User: What surface does this minibinder cover on its target, a CMP/dCMP-type deaminase domain-containing protein?

Target: MNDQGKQFLKLAIEQAKKSVEQGGFPAGAVIVKDGKIVSKAVSIGFIHNDPSGHAETAAIREACKSLKTVNLEDAVMYESIECCVMCFSVAYWAGVSKIVYACKKTPEMVAKHYYEGTTNNLTLNNENNRQIELVFASEFEQESLKVIQDWESQGGFNKK

Starting binder: MKRLPFEEIKAIAQLLADEYGPERVLRIAEALQRLEEANGRPNREFFYWTVAYIAEKRIRAEQ

Structure prediction before any mutation:
């Protein structure tokens, strides 16, 4: 991953921190097209009473609105934590070509109800008609995990 | 079959890693996780995914 990609991923992690500051789940996303940031988002579901208001979906929705299109072909999504099934599918339908994520989904996170279940995005991707390139940026995992751990130490969902 | 709580599977995974070594446990658990996924058994898949996860953490901590 080049220096520009690292900057975009760090921005997604910064969105996760901002989400926590606003009382939301620690997730952040950045949509990049043609080397330019098109949108950034935090988790907004609790603000808008919208169960689909995950950071990834919010970022894609804003990018589509900004560009006046439903198709973000060749866009790259940078995210602080691996997509759930919903957000992965939204990225698919939006034509996103690549997803870079800082933190993997774990069974511990499923047990804590941060994810819906055991579905593996690699398996889902392979079964789809079009594949999104999936890149795990392991060098940023601890930075992203710290945002989640700090949020948990403050009460997590019970803080709100 | 009901899904065992994460903490109970974690305890089992620690005992298995103590007895057989975390590297062997990881290899076996990953294979069984894939088998259970292929056979549509999500509670068994979750069990082996969790065992593999704990074994991998043990390996990284012991390096």

Expert: It covers a helical patch formed by target Pro107, Glu108, Val110 and Ala111, the loop residues Lys105, Thr106 and Thr118, and nearby Thr123. Binder Phe6, on helix 1, and Phe46, Trp49, Thr50 and Tyr53, on helix 3, gather around Pro107. All structures and binding effects here are computed, and none has been checked by experiment.

User: Calling the best design so far the parent, what does Trp49Tyr + Lys57Glu do?

Expert: Predicted affinity falls, so the parent stays. Tyr49 still meets target Pro107, Val110 and Thr118 but loses Lys105 and Thr106. Glu57 forms a salt bridge with target Lys104, while the binder shifts and loses contact with Ala111 and Thr123. Neither mutation can be blamed separately.

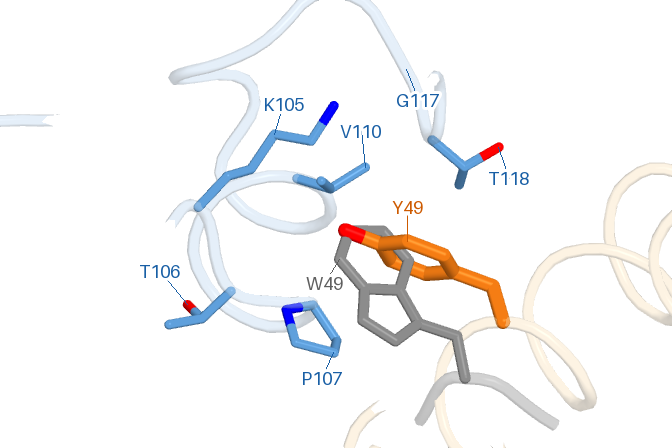
Trp49Tyr near target Lys105, Thr106, Pro107, Val110 and Thr118, with the old side chain gray, the new one orange and target residues blue. Here and below, any dashes link polar atoms that lie close in one sampled model; the text goes by what most predictions agree on, which may be fewer bonds.

User: What about Tyr53Ser?

Expert: This mutant is predicted to bind more weakly and is dropped. Tyr53 lies against target Thr106, Pro107 and Glu108 and hydrogen-bonds to Glu108. Serine reaches only Pro107, and a new salt bridge from binder Arg60 to target Glu141 apparently cannot compensate.

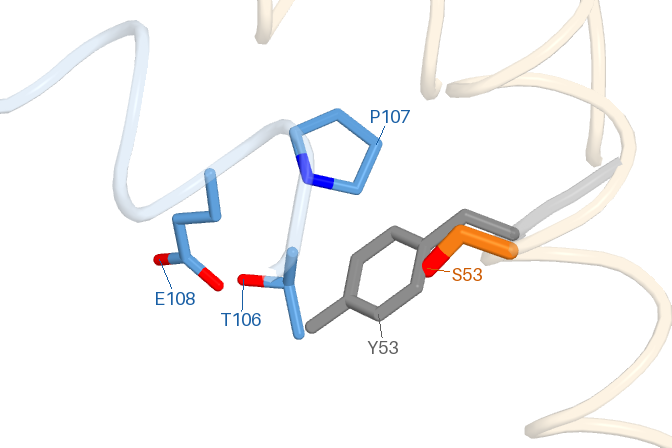
Tyr53Ser beside target Thr106, Pro107 and Glu108.

User: And Trp49Phe?

Expert: It is expected to hurt, so Trp49 stays. The mutant cannot be placed reliably on the target, leaving its contacts unknown. The smaller ring may be unable to span the surface from target Lys105 to Thr118.

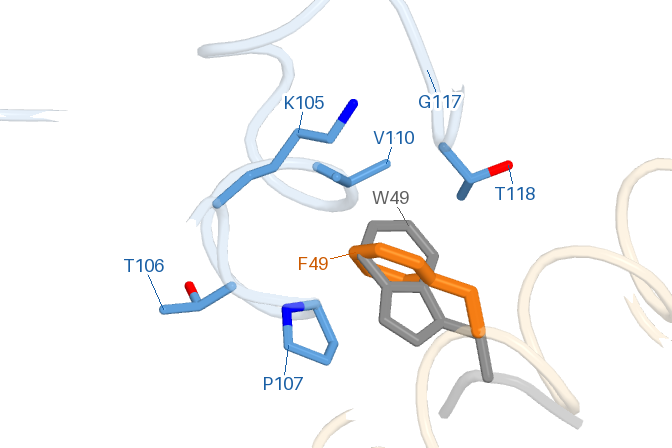
Trp49Phe with target Lys105, Thr106, Pro107, Val110 and Thr118.

User: What happens with Ala17Ile?

Expert: Predicted affinity is about the same, and the parent is retained. Neither side chain at this helix 1 position makes lasting contact with the target.

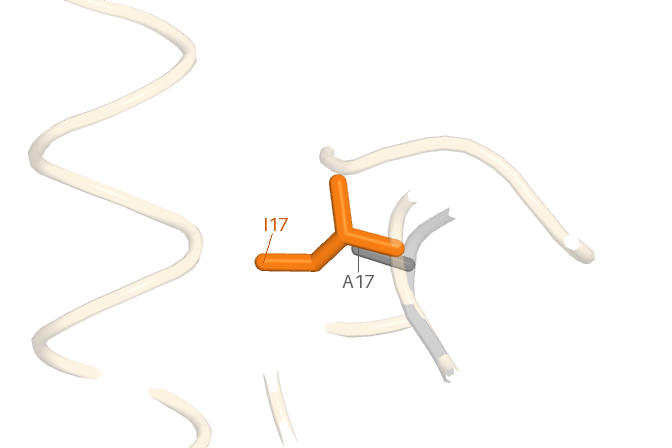
Ala17Ile, with no target residue close enough to draw.

User: How does Glu37Asp + Glu45Tyr fare?

Expert: It is predicted to bind more tightly and becomes the parent. On helix 2, Glu37 touched and hydrogen-bonded to target Thr123, whereas the shorter Asp37 hydrogen-bonds to both Asn120 and Thr123. On helix 3, Tyr45 rests against target Thr118, replacing the glutamate's hydrogen bond. Salt bridges also appear from binder Lys57 to target Glu108 and from binder Arg60 to target Glu141. The gain cannot be assigned to either mutation alone.

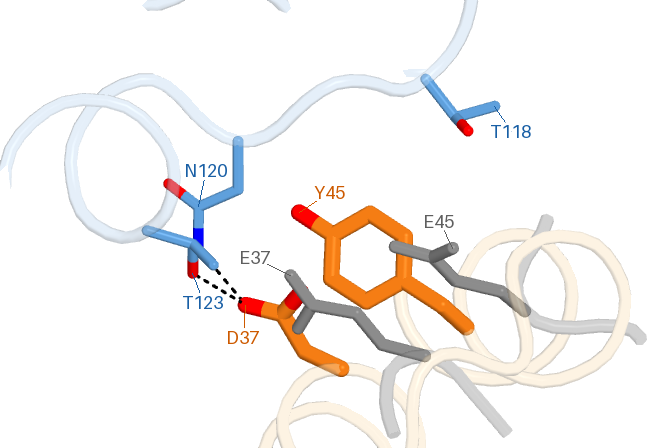
Glu37Asp + Glu45Tyr with target Thr118, Asn120 and Thr123.

User: What does Tyr53Lys do to this parent?

Expert: Predicted affinity falls sharply, and Tyr53 is kept. No dependable binding arrangement emerges. Although lysine could in principle pair with target Glu108, its flexible chain is probably a poor substitute for a ring lying across Thr106 and Pro107.

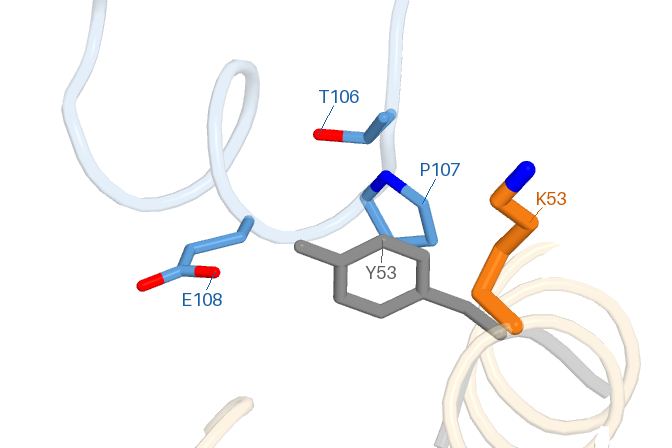
Tyr53Lys beside target Thr106, Pro107 and Glu108.

User: And Leu15Lys?

Expert: Predicted affinity rises, so Lys15 is carried forward. Neither leucine nor lysine at this helix 1 position steadily touches the target, so the contacts do not explain the gain.

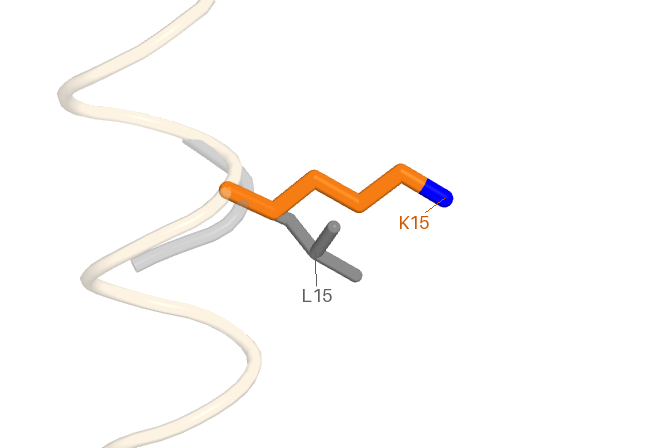
Leu15Lys, with no target residue near enough to show.

User: What about Tyr45Thr?

Expert: The mutant is predicted to bind more weakly and is set aside. Threonine only grazes target Thr118, where tyrosine rested, and binder Asp37 loses its hydrogen bonds to target Asn120 and Thr123. The ring may help hold this edge of the interface in position.

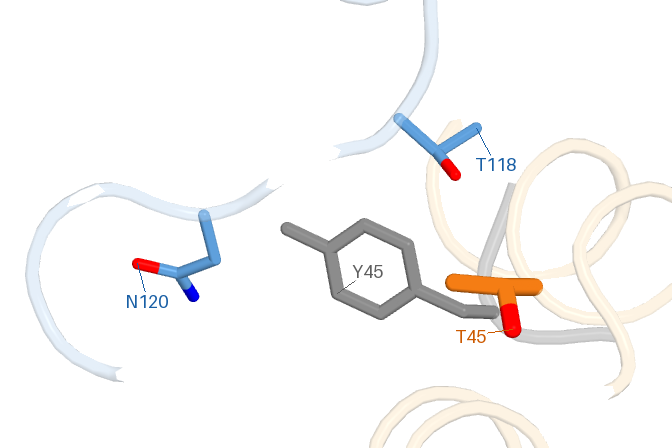
Tyr45Thr near target Thr118 and Asn120.

User: How does Phe46Ile compare?

Expert: It is expected to hurt, leaving the parent unchanged. Isoleucine keeps contact with target Thr118 but gives up Pro107 and Val110. A short, branched side chain seems unable to reach that nonpolar surface as the ring does.

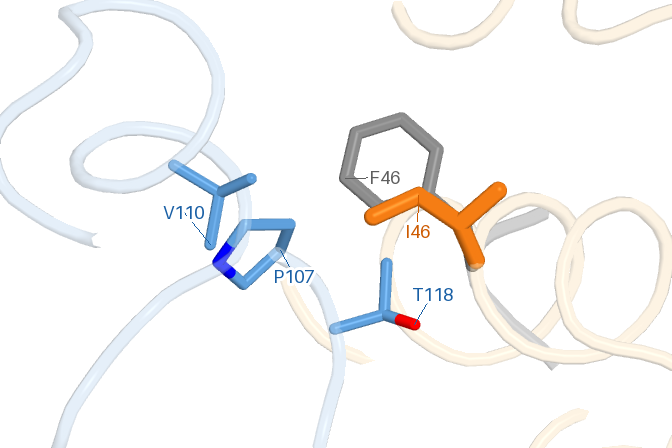
Phe46Ile with target Pro107, Val110 and Thr118.

User: What comes of Asp37Gln + Trp49Phe?

Expert: Predicted affinity falls steeply, and neither mutation is kept. Gln37 hydrogen-bonds to target Thr123 but not Asn120. Phe49 retains target Thr106 and Pro107 while losing Lys105, Val110 and Thr118. Trp49Phe was already unfavorable alone, so it probably contributes, but the share due to glutamine is unclear.

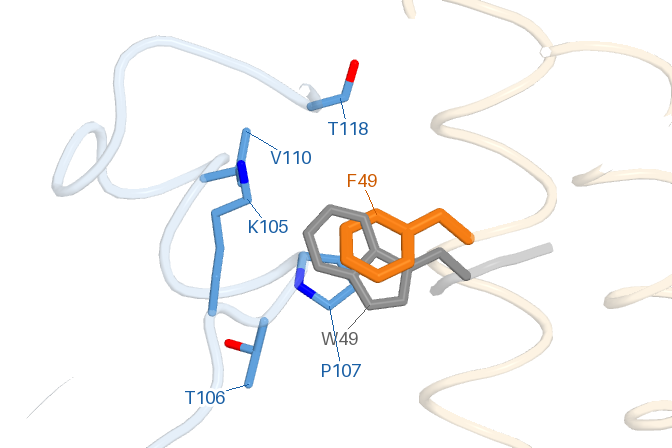
Trp49Phe among target Lys105, Thr106, Pro107, Val110 and Thr118.

User: And Phe46Tyr?

Expert: This mutant is predicted to bind more tightly and takes over as parent. The ring still sits against target Pro107, Val110 and Thr118, and the residue now hydrogen-bonds to the backbone of Pro107. The added hydroxyl likely supplies a polar anchor without sacrificing packing.

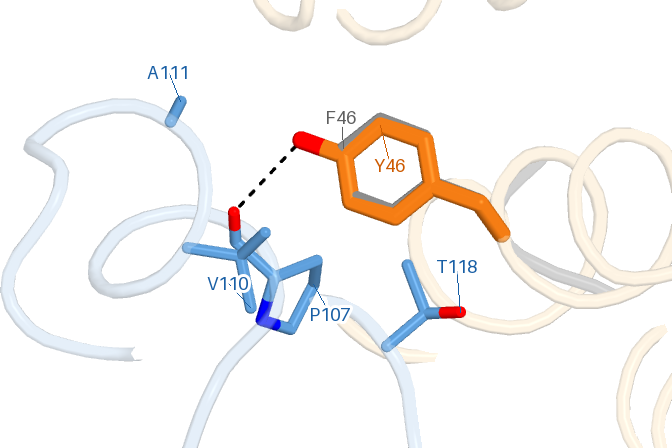
Phe46Tyr with target Pro107, Val110, Ala111 and Thr118.

User: What does Phe6Asn + Trp49Leu do?

Expert: It is expected to hurt badly, so the parent stands. Phe6 covered target Pro107, Glu108 and Ala111, and Trp49 covered Pro107, Val110 and the adjoining loop residues. The mutant has no trustworthy placement. Removing both rings plausibly strips away too much packing, though their effects cannot be separated.

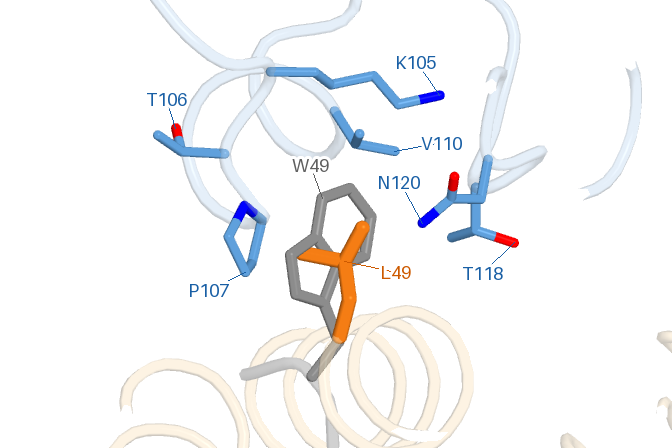
Trp49Leu near target Lys105, Thr106, Pro107, Val110 and Thr118.

User: How about Asp37Lys + Tyr53Met?

Expert: The pair is predicted to bind far more weakly and is discarded. Lys37 only brushes target Asn120 and Thr123, where aspartate made hydrogen bonds. Met53 keeps target Thr106 and Pro107 but loses Glu108, having no hydroxyl to offer it. Binder Trp49 also loses target Thr118. Either mutation, or both, could be responsible.

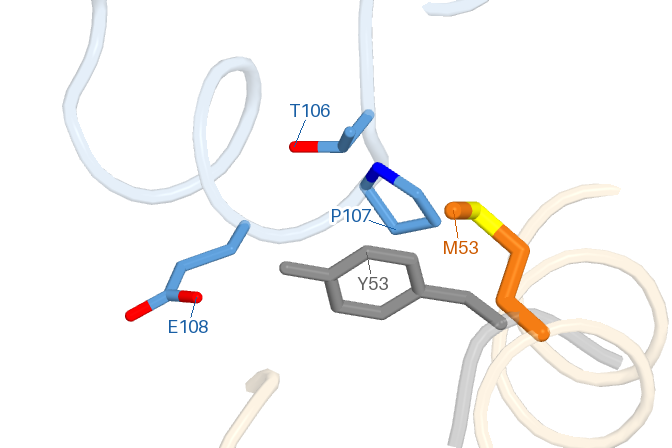
Tyr53Met beside target Thr106, Pro107 and Glu108.

User: What happens with Phe6Leu + Asp37Glu?

Expert: Predicted affinity falls, and the parent remains. Leu6 touches target Glu108 and Ala111 but no longer Pro107. Glu37 preserves the hydrogen bonds to target Asn120 and Thr123, and binder Lys10 gains a salt bridge to target Glu108. The lost proline contact is a plausible cause, but no mutant isolates it.

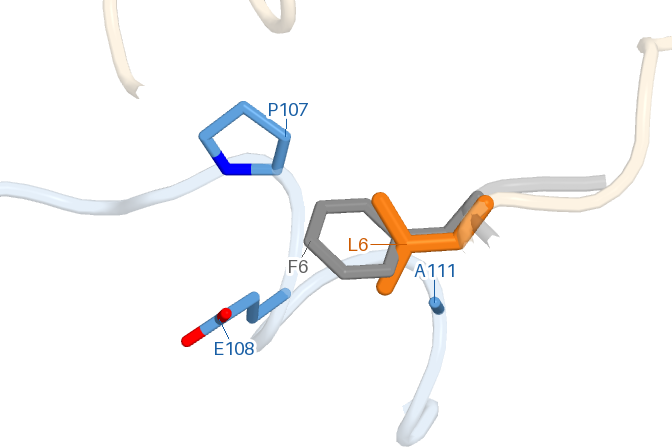
Phe6Leu with target Pro107, Glu108 and Ala111.

User: And Arg3Glu + Asp37Lys?

Expert: This mutant is predicted to bind much more weakly and is not adopted. Arg3, in a binder loop, lightly touched target Val110 and Thr118, while Glu3 makes no consistent contact. Lys37 trades the hydrogen bonds with target Asn120 and Thr123 for one to the Thr118 backbone, and binder Trp49 loses Thr118. Both mutants carrying Lys37 fare poorly, which suggests that the site prefers a hydrogen-bond acceptor, although lysine is never tried alone.

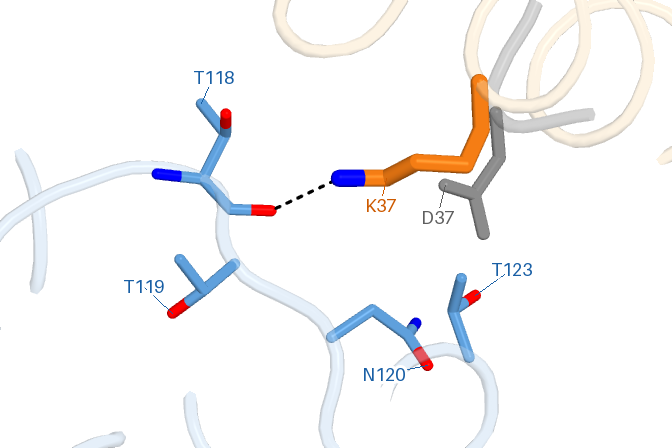
Asp37Lys near target Thr118, Thr119, Asn120 and Thr123.

User: What about Arg34Glu?

Expert: Predicted affinity is essentially unchanged, so the parent stays. This helix 2 position has no persistent target contact with either charge.

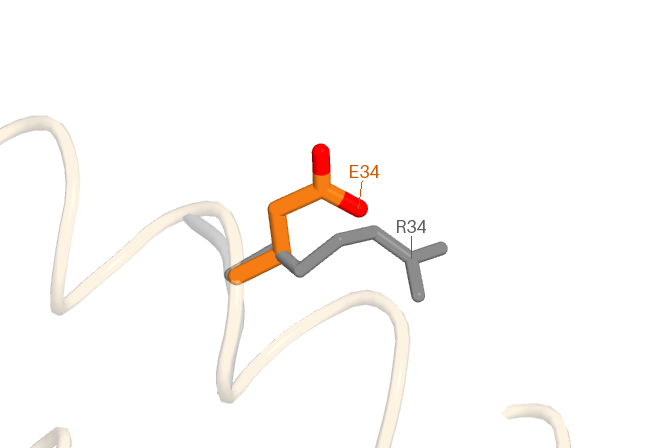
Arg34Glu, with no target residue within drawing range.

User: Which design comes out best overall?

Expert: The one carrying Leu15Lys + Glu37Asp + Glu45Tyr + Phe46Tyr. It is predicted to bind far more tightly than the starting binder, and its interface is modelled with confidence.

Final binder: MKRLPFEEIKAIAQKLADEYGPERVLRIAEALQRLEDANGRPNRYYFYWTVAYIAEKRIRAEQ

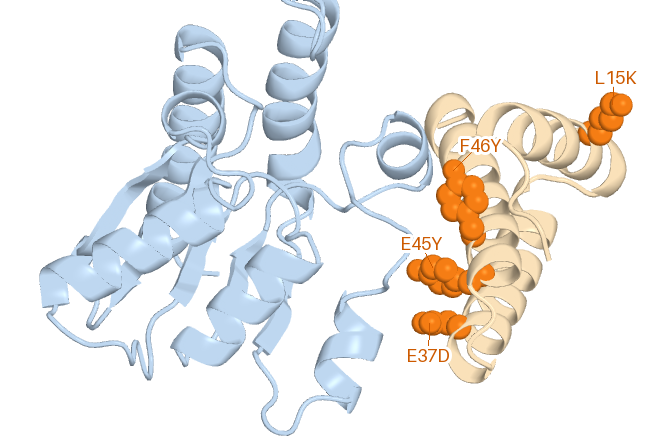
The final complex, with the target pale blue, the binder pale orange and side chains that differ from the start as orange spheres.

User: So what does this target want from a binder?

Expert: The predictions favor aromatic side chains around target Pro107. Binder position 49 does best with tryptophan, which reaches from target Lys105 to Thr118. Tyrosine suits positions 46 and 53, combining packing with hydrogen bonds to the target's Pro107 backbone and Glu108, respectively. Phenylalanine appears preferable at position 6, though that evidence comes only from paired mutations.

At the edge, the predictions favor binder Asp37 facing target Asn120 and Thr123, together with Tyr45 against target Thr118. Binder Thr50 touches target Pro107 and binder Arg60 pairs with target Glu141, but neither is varied. Lysine is favored at binder position 15 without an evident contact. The changes to avoid are smaller or nonaromatic replacements for the interface rings and, probably, lysine at position 37. New salt bridges elsewhere do not rescue predicted affinity in the mutants that lose ring packing.